Designing a minibinder against an Acinetobacter outer membrane beta-barrel protein

The surface this binder covers is a stretch of neighbouring strands on an outer membrane beta-barrel protein from Acinetobacter. It combines aliphatic, aromatic and glycine residues with a more polar, charged region. The binder has 91 residues, arranged as three helices and a short strand joined by loops. Every structure and outcome described here is computed, and none is measured in an experiment.

Target sequence: MLNNTLKLGLLVAAVAASSSVFADNHTFSLGYAQTEVEGFTDLKGINAQYRYEWDSPFSLLASVSYMERKVTMVDAPDEIYKTKVDYTSFLLGPAYRFNNVVSAYALVGVAKIDSKDDEYDDVGFVGSESNSATELAYGAGVIVNPIQNLSINVGYEGSKLTSKNSDKQAFNGFNVGVGYRF

Starting binder sequence: SDSEELTAIFVAGLKAMGLSPPQVAEAGSLFSRFLSYIADDDYYYYYNETEEQKEERKKMEEQDEKNAAAPISLLFQLGLVITQAMKELAQ

Each step makes one or more changes to the reference, meaning the best design so far, and is compared with it. All changes are in the binder.

1. Q: Is this binder improved by A39Y? A: It appears so; predicted binding is stronger. Binder Ala39, in the loop after helix 2, has no stable contact with the target, whereas Tyr39 rests against target Glu68. The longer side chain probably spans a gap that a methyl group cannot. Some contacts lapse elsewhere, those of binder Ile38, Tyr43 and Ala68 with target Ile46, Arg69 and Tyr32 respectively, but the balance is favourable. A39Y is carried forward.

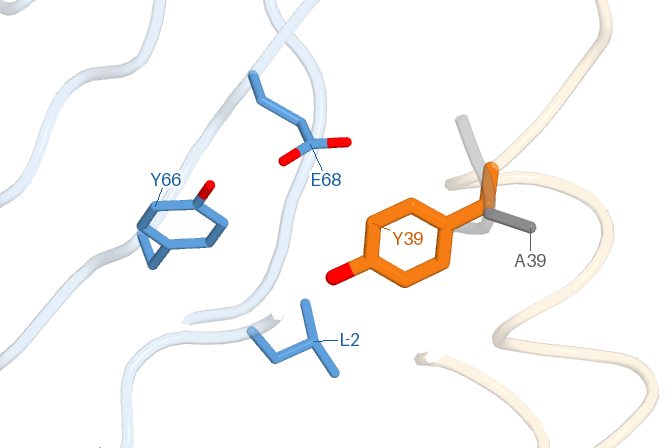
A39Y beside target Leu2, Tyr66 and Glu68, with the old side chain in gray, the new one in orange and target residues in blue. Dashes in these pictures mark polar contacts in a single prediction; the description keeps to bonds found in a majority of the models.

2. Q: Does the G13Y variant show enhanced affinity over the reference? A: No, its predicted affinity is diminished. Gly13, in binder helix 1, only grazes target Ala14, and Tyr13 finds no lasting partner, although binder Ile38 gains a contact with target Lys44. The contacts do not explain the loss well; a bulky ring may simply be hard to accommodate where there was no side chain. Gly13 stays.

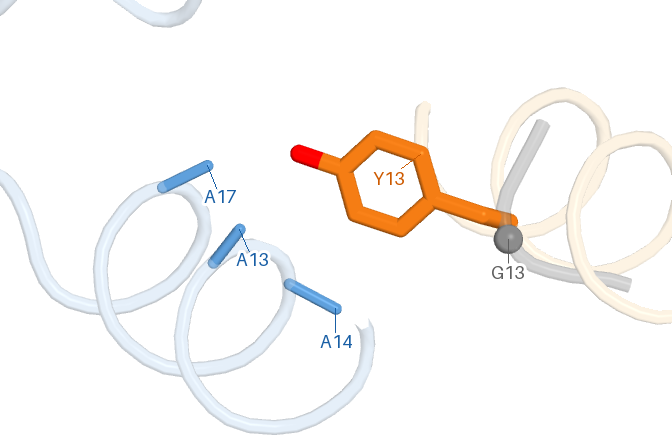
G13Y with target Ala13, Ala14 and Ala17.

3. Q: Is Y45I harmful or helpful? A: Neither, apparently, as modelled binding is about the same. Tyr45, in the binder's strand, forms backbone hydrogen bonds with target Thr72 and Val74 and leans on target Met73. Ile45 keeps those bonds and meets target Val71 instead. Isoleucine is well suited to strands, and trading one hydrophobic neighbour for another seems an even exchange. The reference is unchanged.

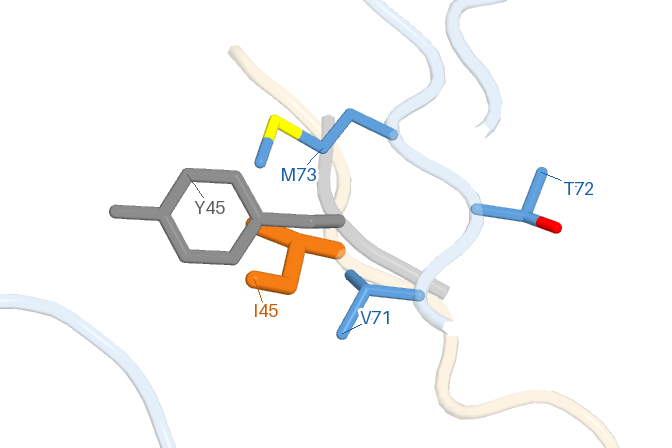
Y45I with target Val71, Thr72 and Met73.

4. Q: Does F76L favour or disfavour binding to the target? A: It is predicted to do neither. Phe76, in binder helix 3, lies against target Ile152 and Val176, while the smaller Leu76 just brushes Ile152. The lost contact has no evident cost, which suggests that the aromatic ring is dispensable, at least when the replacement is also hydrophobic. Phe76 is retained.

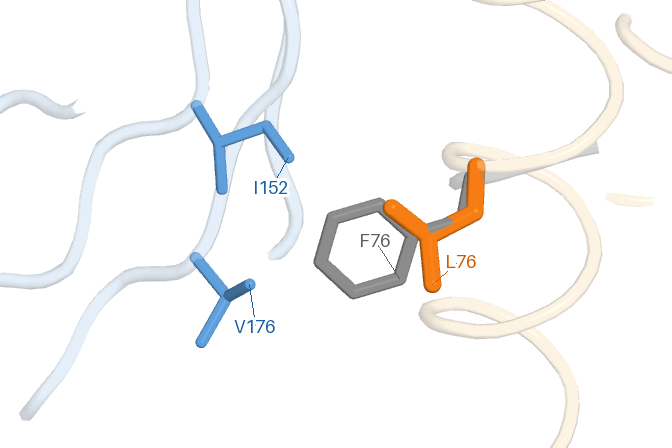
F76L with target Ile152 and Val176.

5. Q: Should the L6M+D40N variant bind the target worse than the reference? A: No, it is expected to bind about as well. In binder helix 1, Leu6 lightly touches target Lys7 and Leu10, and Met6 has an equally faint contact with target Ile46. In the binder's loop, Asp40 has no steady partner, while Asn40 skims target Lys44 and Arg69. Binder Ile38 gains contact with target Lys44 as binder Tyr37 loses its backbone hydrogen bond to that residue, and binder Tyr43 exchanges target Val71 for Arg69. These shifts may cancel out. Neither change is kept.

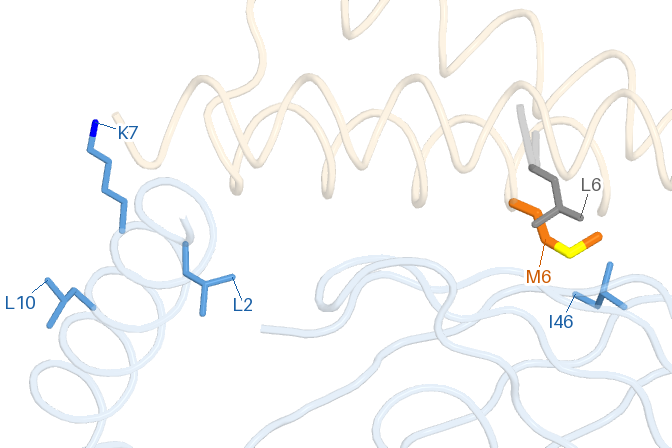
L6M with target Leu2, Lys7, Leu10 and Ile46.

6. Q: Is this binder improved by D42E? A: It appears not; predicted binding hardly moves. Binder Asp42, a loop residue, is in marginal contact with target Lys70 and Thr72. Glu42 carries the same charge on a longer side chain and has no settled contact. The adjacent binder Asp41 gains a salt bridge to target Lys44, but exposed ion pairs often add little because water competes for both partners. Asp42 stays.

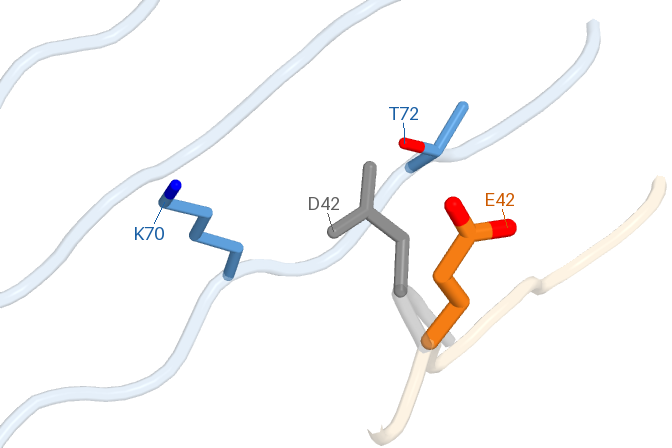
D42E with target Lys70 and Thr72.

7. Q: Does the F34Y variant show enhanced affinity over the reference? A: No, its computed affinity is greatly diminished. Phe34, in binder helix 2, nestles against target Tyr32 and Ile46. Tyr34 keeps these contacts and adds a hydrogen bond to the backbone of target Gly31, while binder Tyr37 loses its backbone hydrogen bond to target Lys44. A plausible reading is that pulling a hydroxyl out of water and fitting it into this largely nonpolar patch costs more than the new bond repays. Phe34 is retained.

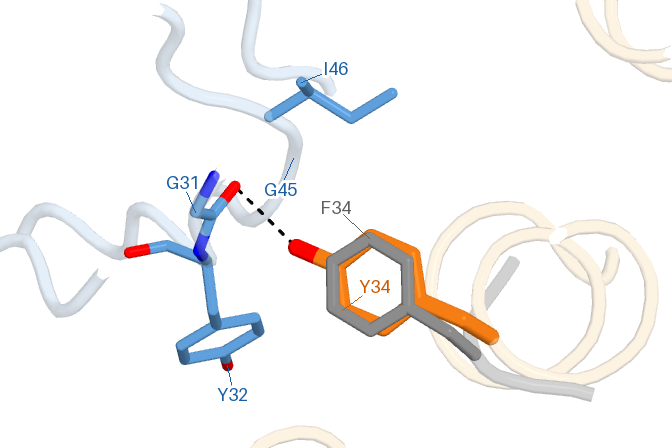
F34Y with target Gly31, Tyr32, Gly45 and Ile46.

8. Q: Is Y45I+L74T harmful or helpful? A: Helpful, apparently, with better predicted binding. Binder Ile45 again swaps target Met73 for Val71 and preserves the backbone bonds to target Thr72 and Val74. At binder position 74, in helix 3, neither leucine nor threonine has a stable target contact. Since Y45I alone is neutral against the same reference in step 3, the gain seems to need L74T, either by itself or in combination. The contacts do not reveal why. Both changes are carried forward.

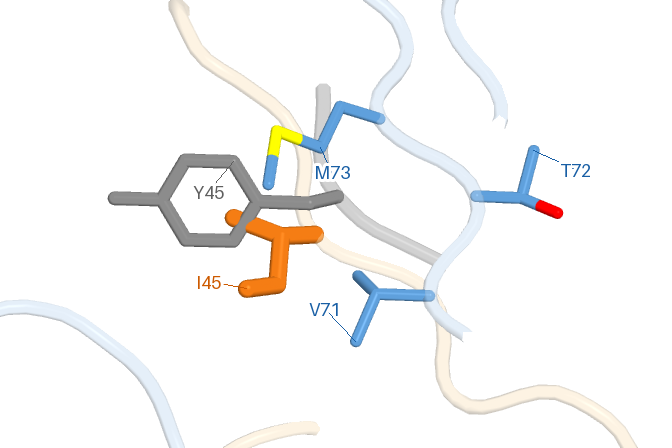
Y45I with target residues Val71, Thr72 and Met73.

9. Q: Does E65K favour or disfavour binding to the target? A: By prediction, it does neither. Position 65, in binder helix 3, makes no sustained contact with the target as glutamate or as lysine. Even a charge reversal passes unnoticed, presumably because neither side chain has a partner across the interface. Glu65 stays.

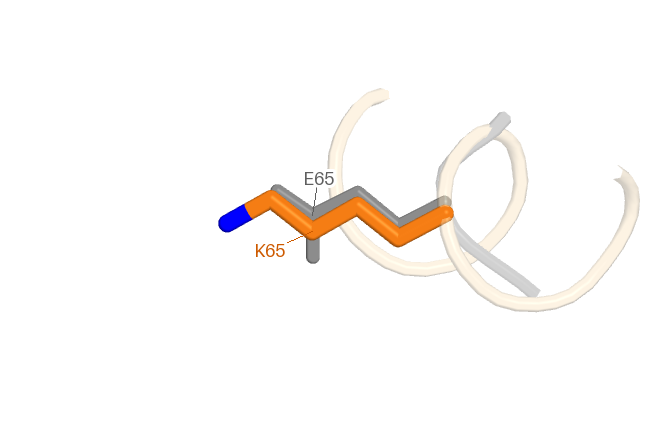
E65K, with no target residue near enough to be drawn.

10. Q: Should the Y47R variant bind the target worse than the reference? A: No, the two are expected to bind similarly. Tyr47, just beyond the binder's strand, shares a backbone hydrogen bond with target Val74 and sits against target Asp75. Arg47 preserves both interactions and adds a salt bridge to Asp75. The cost of desolvating and ordering a flexible arginine may offset that attraction. The reference keeps Tyr47.

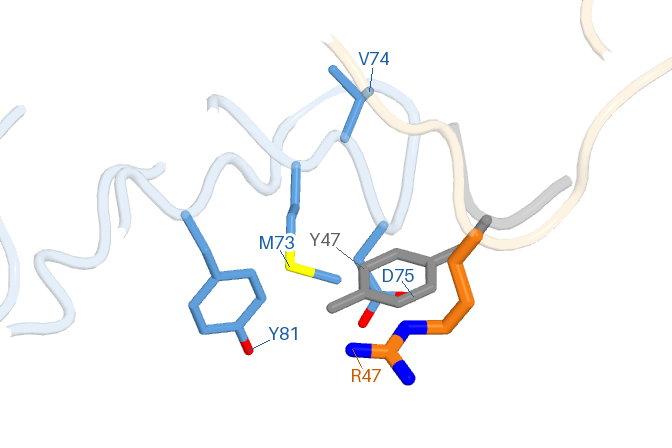
Y47R with target Met73, Val74, Asp75 and Tyr81.

11. Q: Is this binder improved by Y44A? A: It appears not; modelled binding stays level. Tyr44, in the binder's strand, covers target Thr72, which Ala44 scarcely reaches. Binder Asp42 picks up a contact with target Lys70, and binder Tyr43 loses its side-chain contacts with target Thr41 and Val71. That a whole ring can go without a clear penalty suggests that this position contributes little through its side chain. The change is not kept.

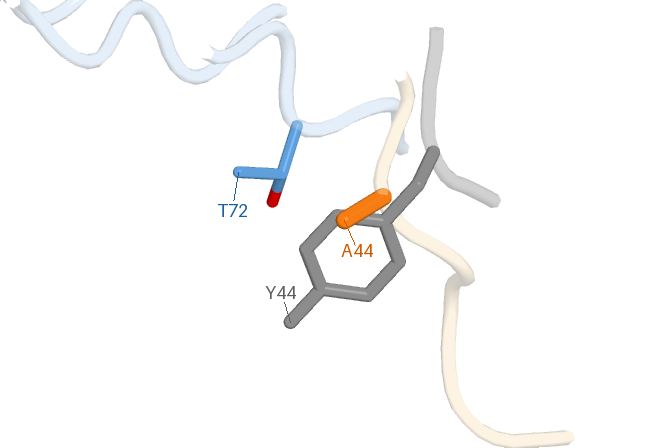
Y44A with target Thr72.

12. Q: Does the I9W+G79I variant show enhanced affinity over the reference? A: No, predicted affinity falls sharply. In the reference, Ile9 in binder helix 1 has no firm target contact, and Gly79 in binder helix 3 just touches target Val178. The variant cannot be placed reliably on the target, so there are no new contacts to interpret. A branched side chain at position 79 might hold the helix off the barrel, but the large tryptophan could also be responsible. Both changes are dropped.

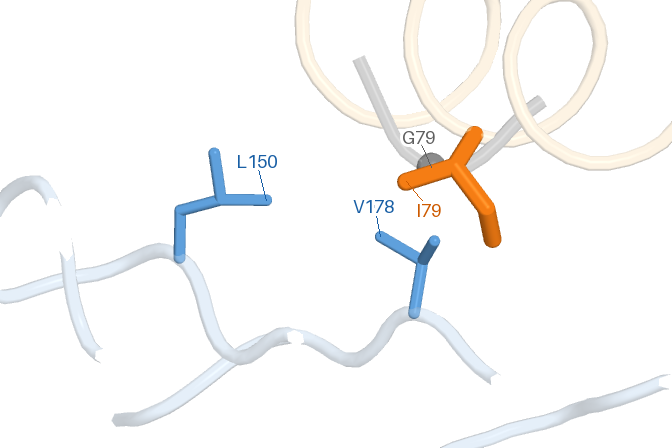
G79I with target Leu150 and Val178.

13. Q: Is I9E+G79L harmful or helpful? A: Harmful, apparently, and the predicted loss is large. Binder Glu9, like Ile9, has no regular partner on the target. Binder Leu79 presses against target Leu150 and Val178, where glycine only grazed Val178, and binder Thr83, a turn further along, loses target Asn149 and Tyr180. This fits the idea that bulk at position 79 levers the end of helix 3 away, as may also happen in step 12, though neither step separates it from the change at position 9. The reference stands.

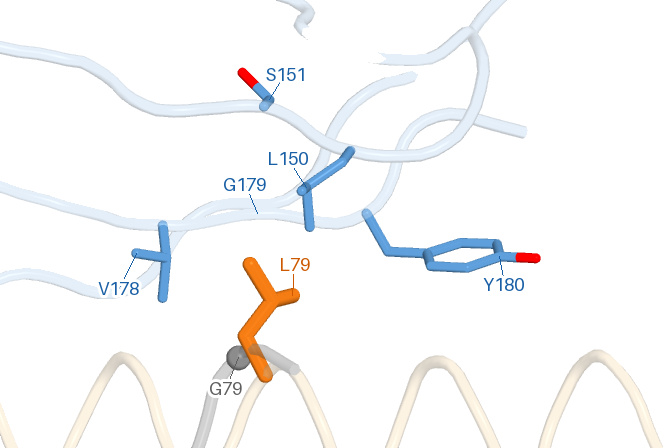
G79L with target Leu150, Ser151, Val178, Gly179 and Tyr180.

14. Q: Does P71A favour or disfavour binding to the target? A: It strongly favours predicted binding. Binder Pro71 lies within helix 3 against target Tyr32, and Ala71 touches the same residue, so the contacts alone do not account for the gain. Proline lacks the amide hydrogen needed for a helical hydrogen bond, whereas alanine is an excellent helix former. The change probably steadies a helix that supplies much of the interface while keeping a small nonpolar group against the target's ring. P71A is carried forward.

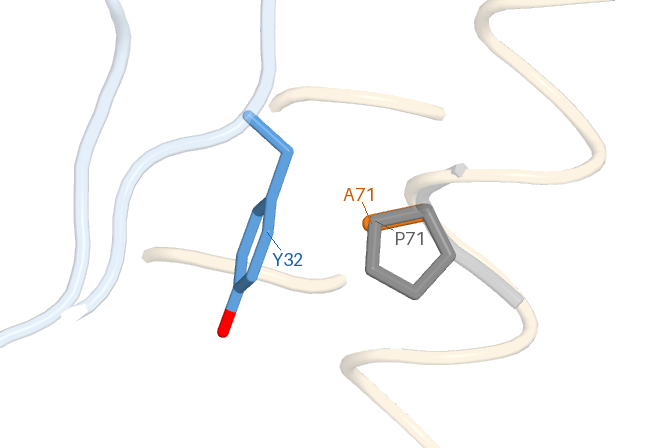
P71A with target Tyr32.

15. Q: Should the F34Y+A71F variant bind the target worse than the reference? A: Yes, it is expected to bind far worse. Binder Tyr34 again hydrogen-bonds to the backbone of target Gly31, and it now lies against target Gly31 and Ile46 instead of Tyr32 and Ile46. Binder Phe71 extends beyond alanine's contact with target Tyr32 to reach Gly45 and Ile46. Binder Ile38 gains target Ile46 but loses Tyr32 and Lys44, and binder Thr83 loses target Asn149. This rearrangement suggests crowding, but F34Y alone causes a large loss in step 7, so the effect of A71F is unresolved. Neither change is kept.

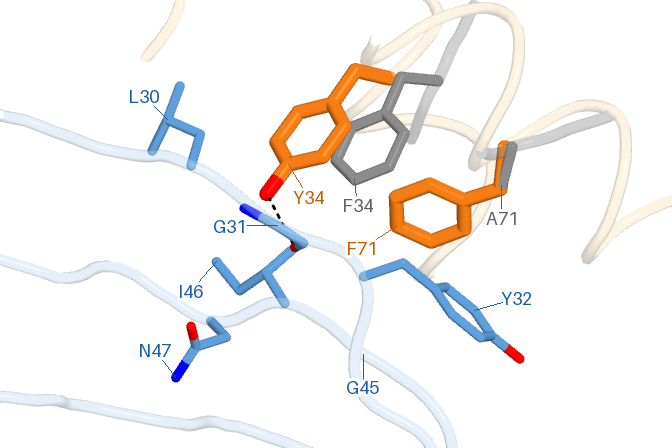
F34Y+A71F with target Leu30, Gly31, Tyr32, Gly45, Ile46 and Asn47.

16. Q: Is this binder improved by I9A? A: It appears not; computed binding is much the same. In this reference, Ile9 in binder helix 1 makes glancing contact with target Lys7, and Ala9 has no steady contact. The isoleucine therefore seems to contribute little. That makes position 79 the likelier cause of the losses in steps 12 and 13, although tolerating alanine does not guarantee tolerating tryptophan or glutamate. Ile9 stays.

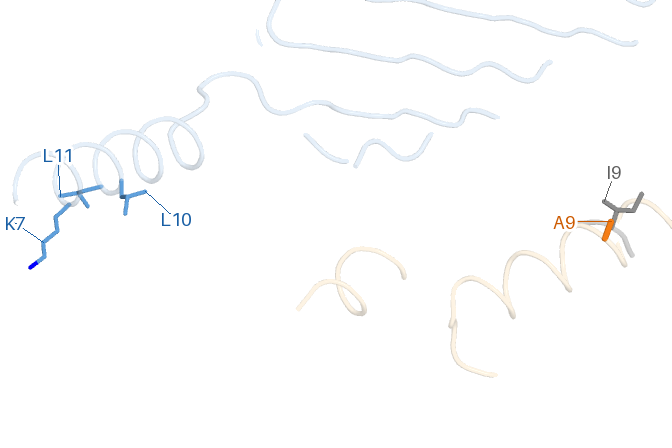
I9A with target Lys7, Leu10 and Leu11.

The best design overall carries A39Y+Y45I+P71A+L74T. It is predicted to bind far better than the starting design, and its interface is modelled with confidence.

Final binder sequence: SDSEELTAIFVAGLKAMGLSPPQVAEAGSLFSRFLSYIYDDDYYIYYNETEEQKEERKKMEEQDEKNAAAAISTLFQLGLVITQAMKELAQ

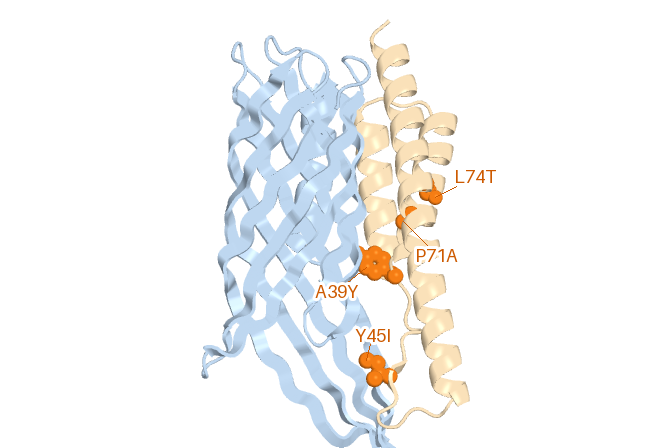
The final complex, with the target in pale blue, the binder in pale orange and the side chains that differ from the start as orange spheres.

Against this target, the predictions favour a nonpolar helical face fitted closely to the barrel. Binder Phe34, Ile38, Ala68, Ala71 and Ile72 gather around target Tyr32, with phenylalanine strongly preferred to tyrosine at position 34 and alanine to proline at 71. Binder Phe31 and Leu75 extend this face over target Leu30, and binder Thr83 and Met86 reach target Tyr180, although these four positions are not varied. Binder position 76, near target Ile152, accepts either phenylalanine or leucine.

In the more polar region, the predictions favour tyrosine at binder position 39, against target Glu68. Binder residues 43 to 47 pair through their backbone with target Thr72 and Val74, and they tolerate the side-chain changes tried at 44, 45 and 47. Threonine at binder position 74 is favoured alongside Ile45 despite having no stable target contact. In the final model, binder Asp40 and Asp64 form salt bridges with target Lys44, and Asp64 also pairs with target Arg69, but the salt bridges added in steps 6 and 10 bring no predicted gain.

The predictions argue against tyrosine at binder positions 13 and 34, against proline at 71 and, less certainly, against bulky replacements for Gly79. They favour a close fit and a regular helix over simply adding contacts.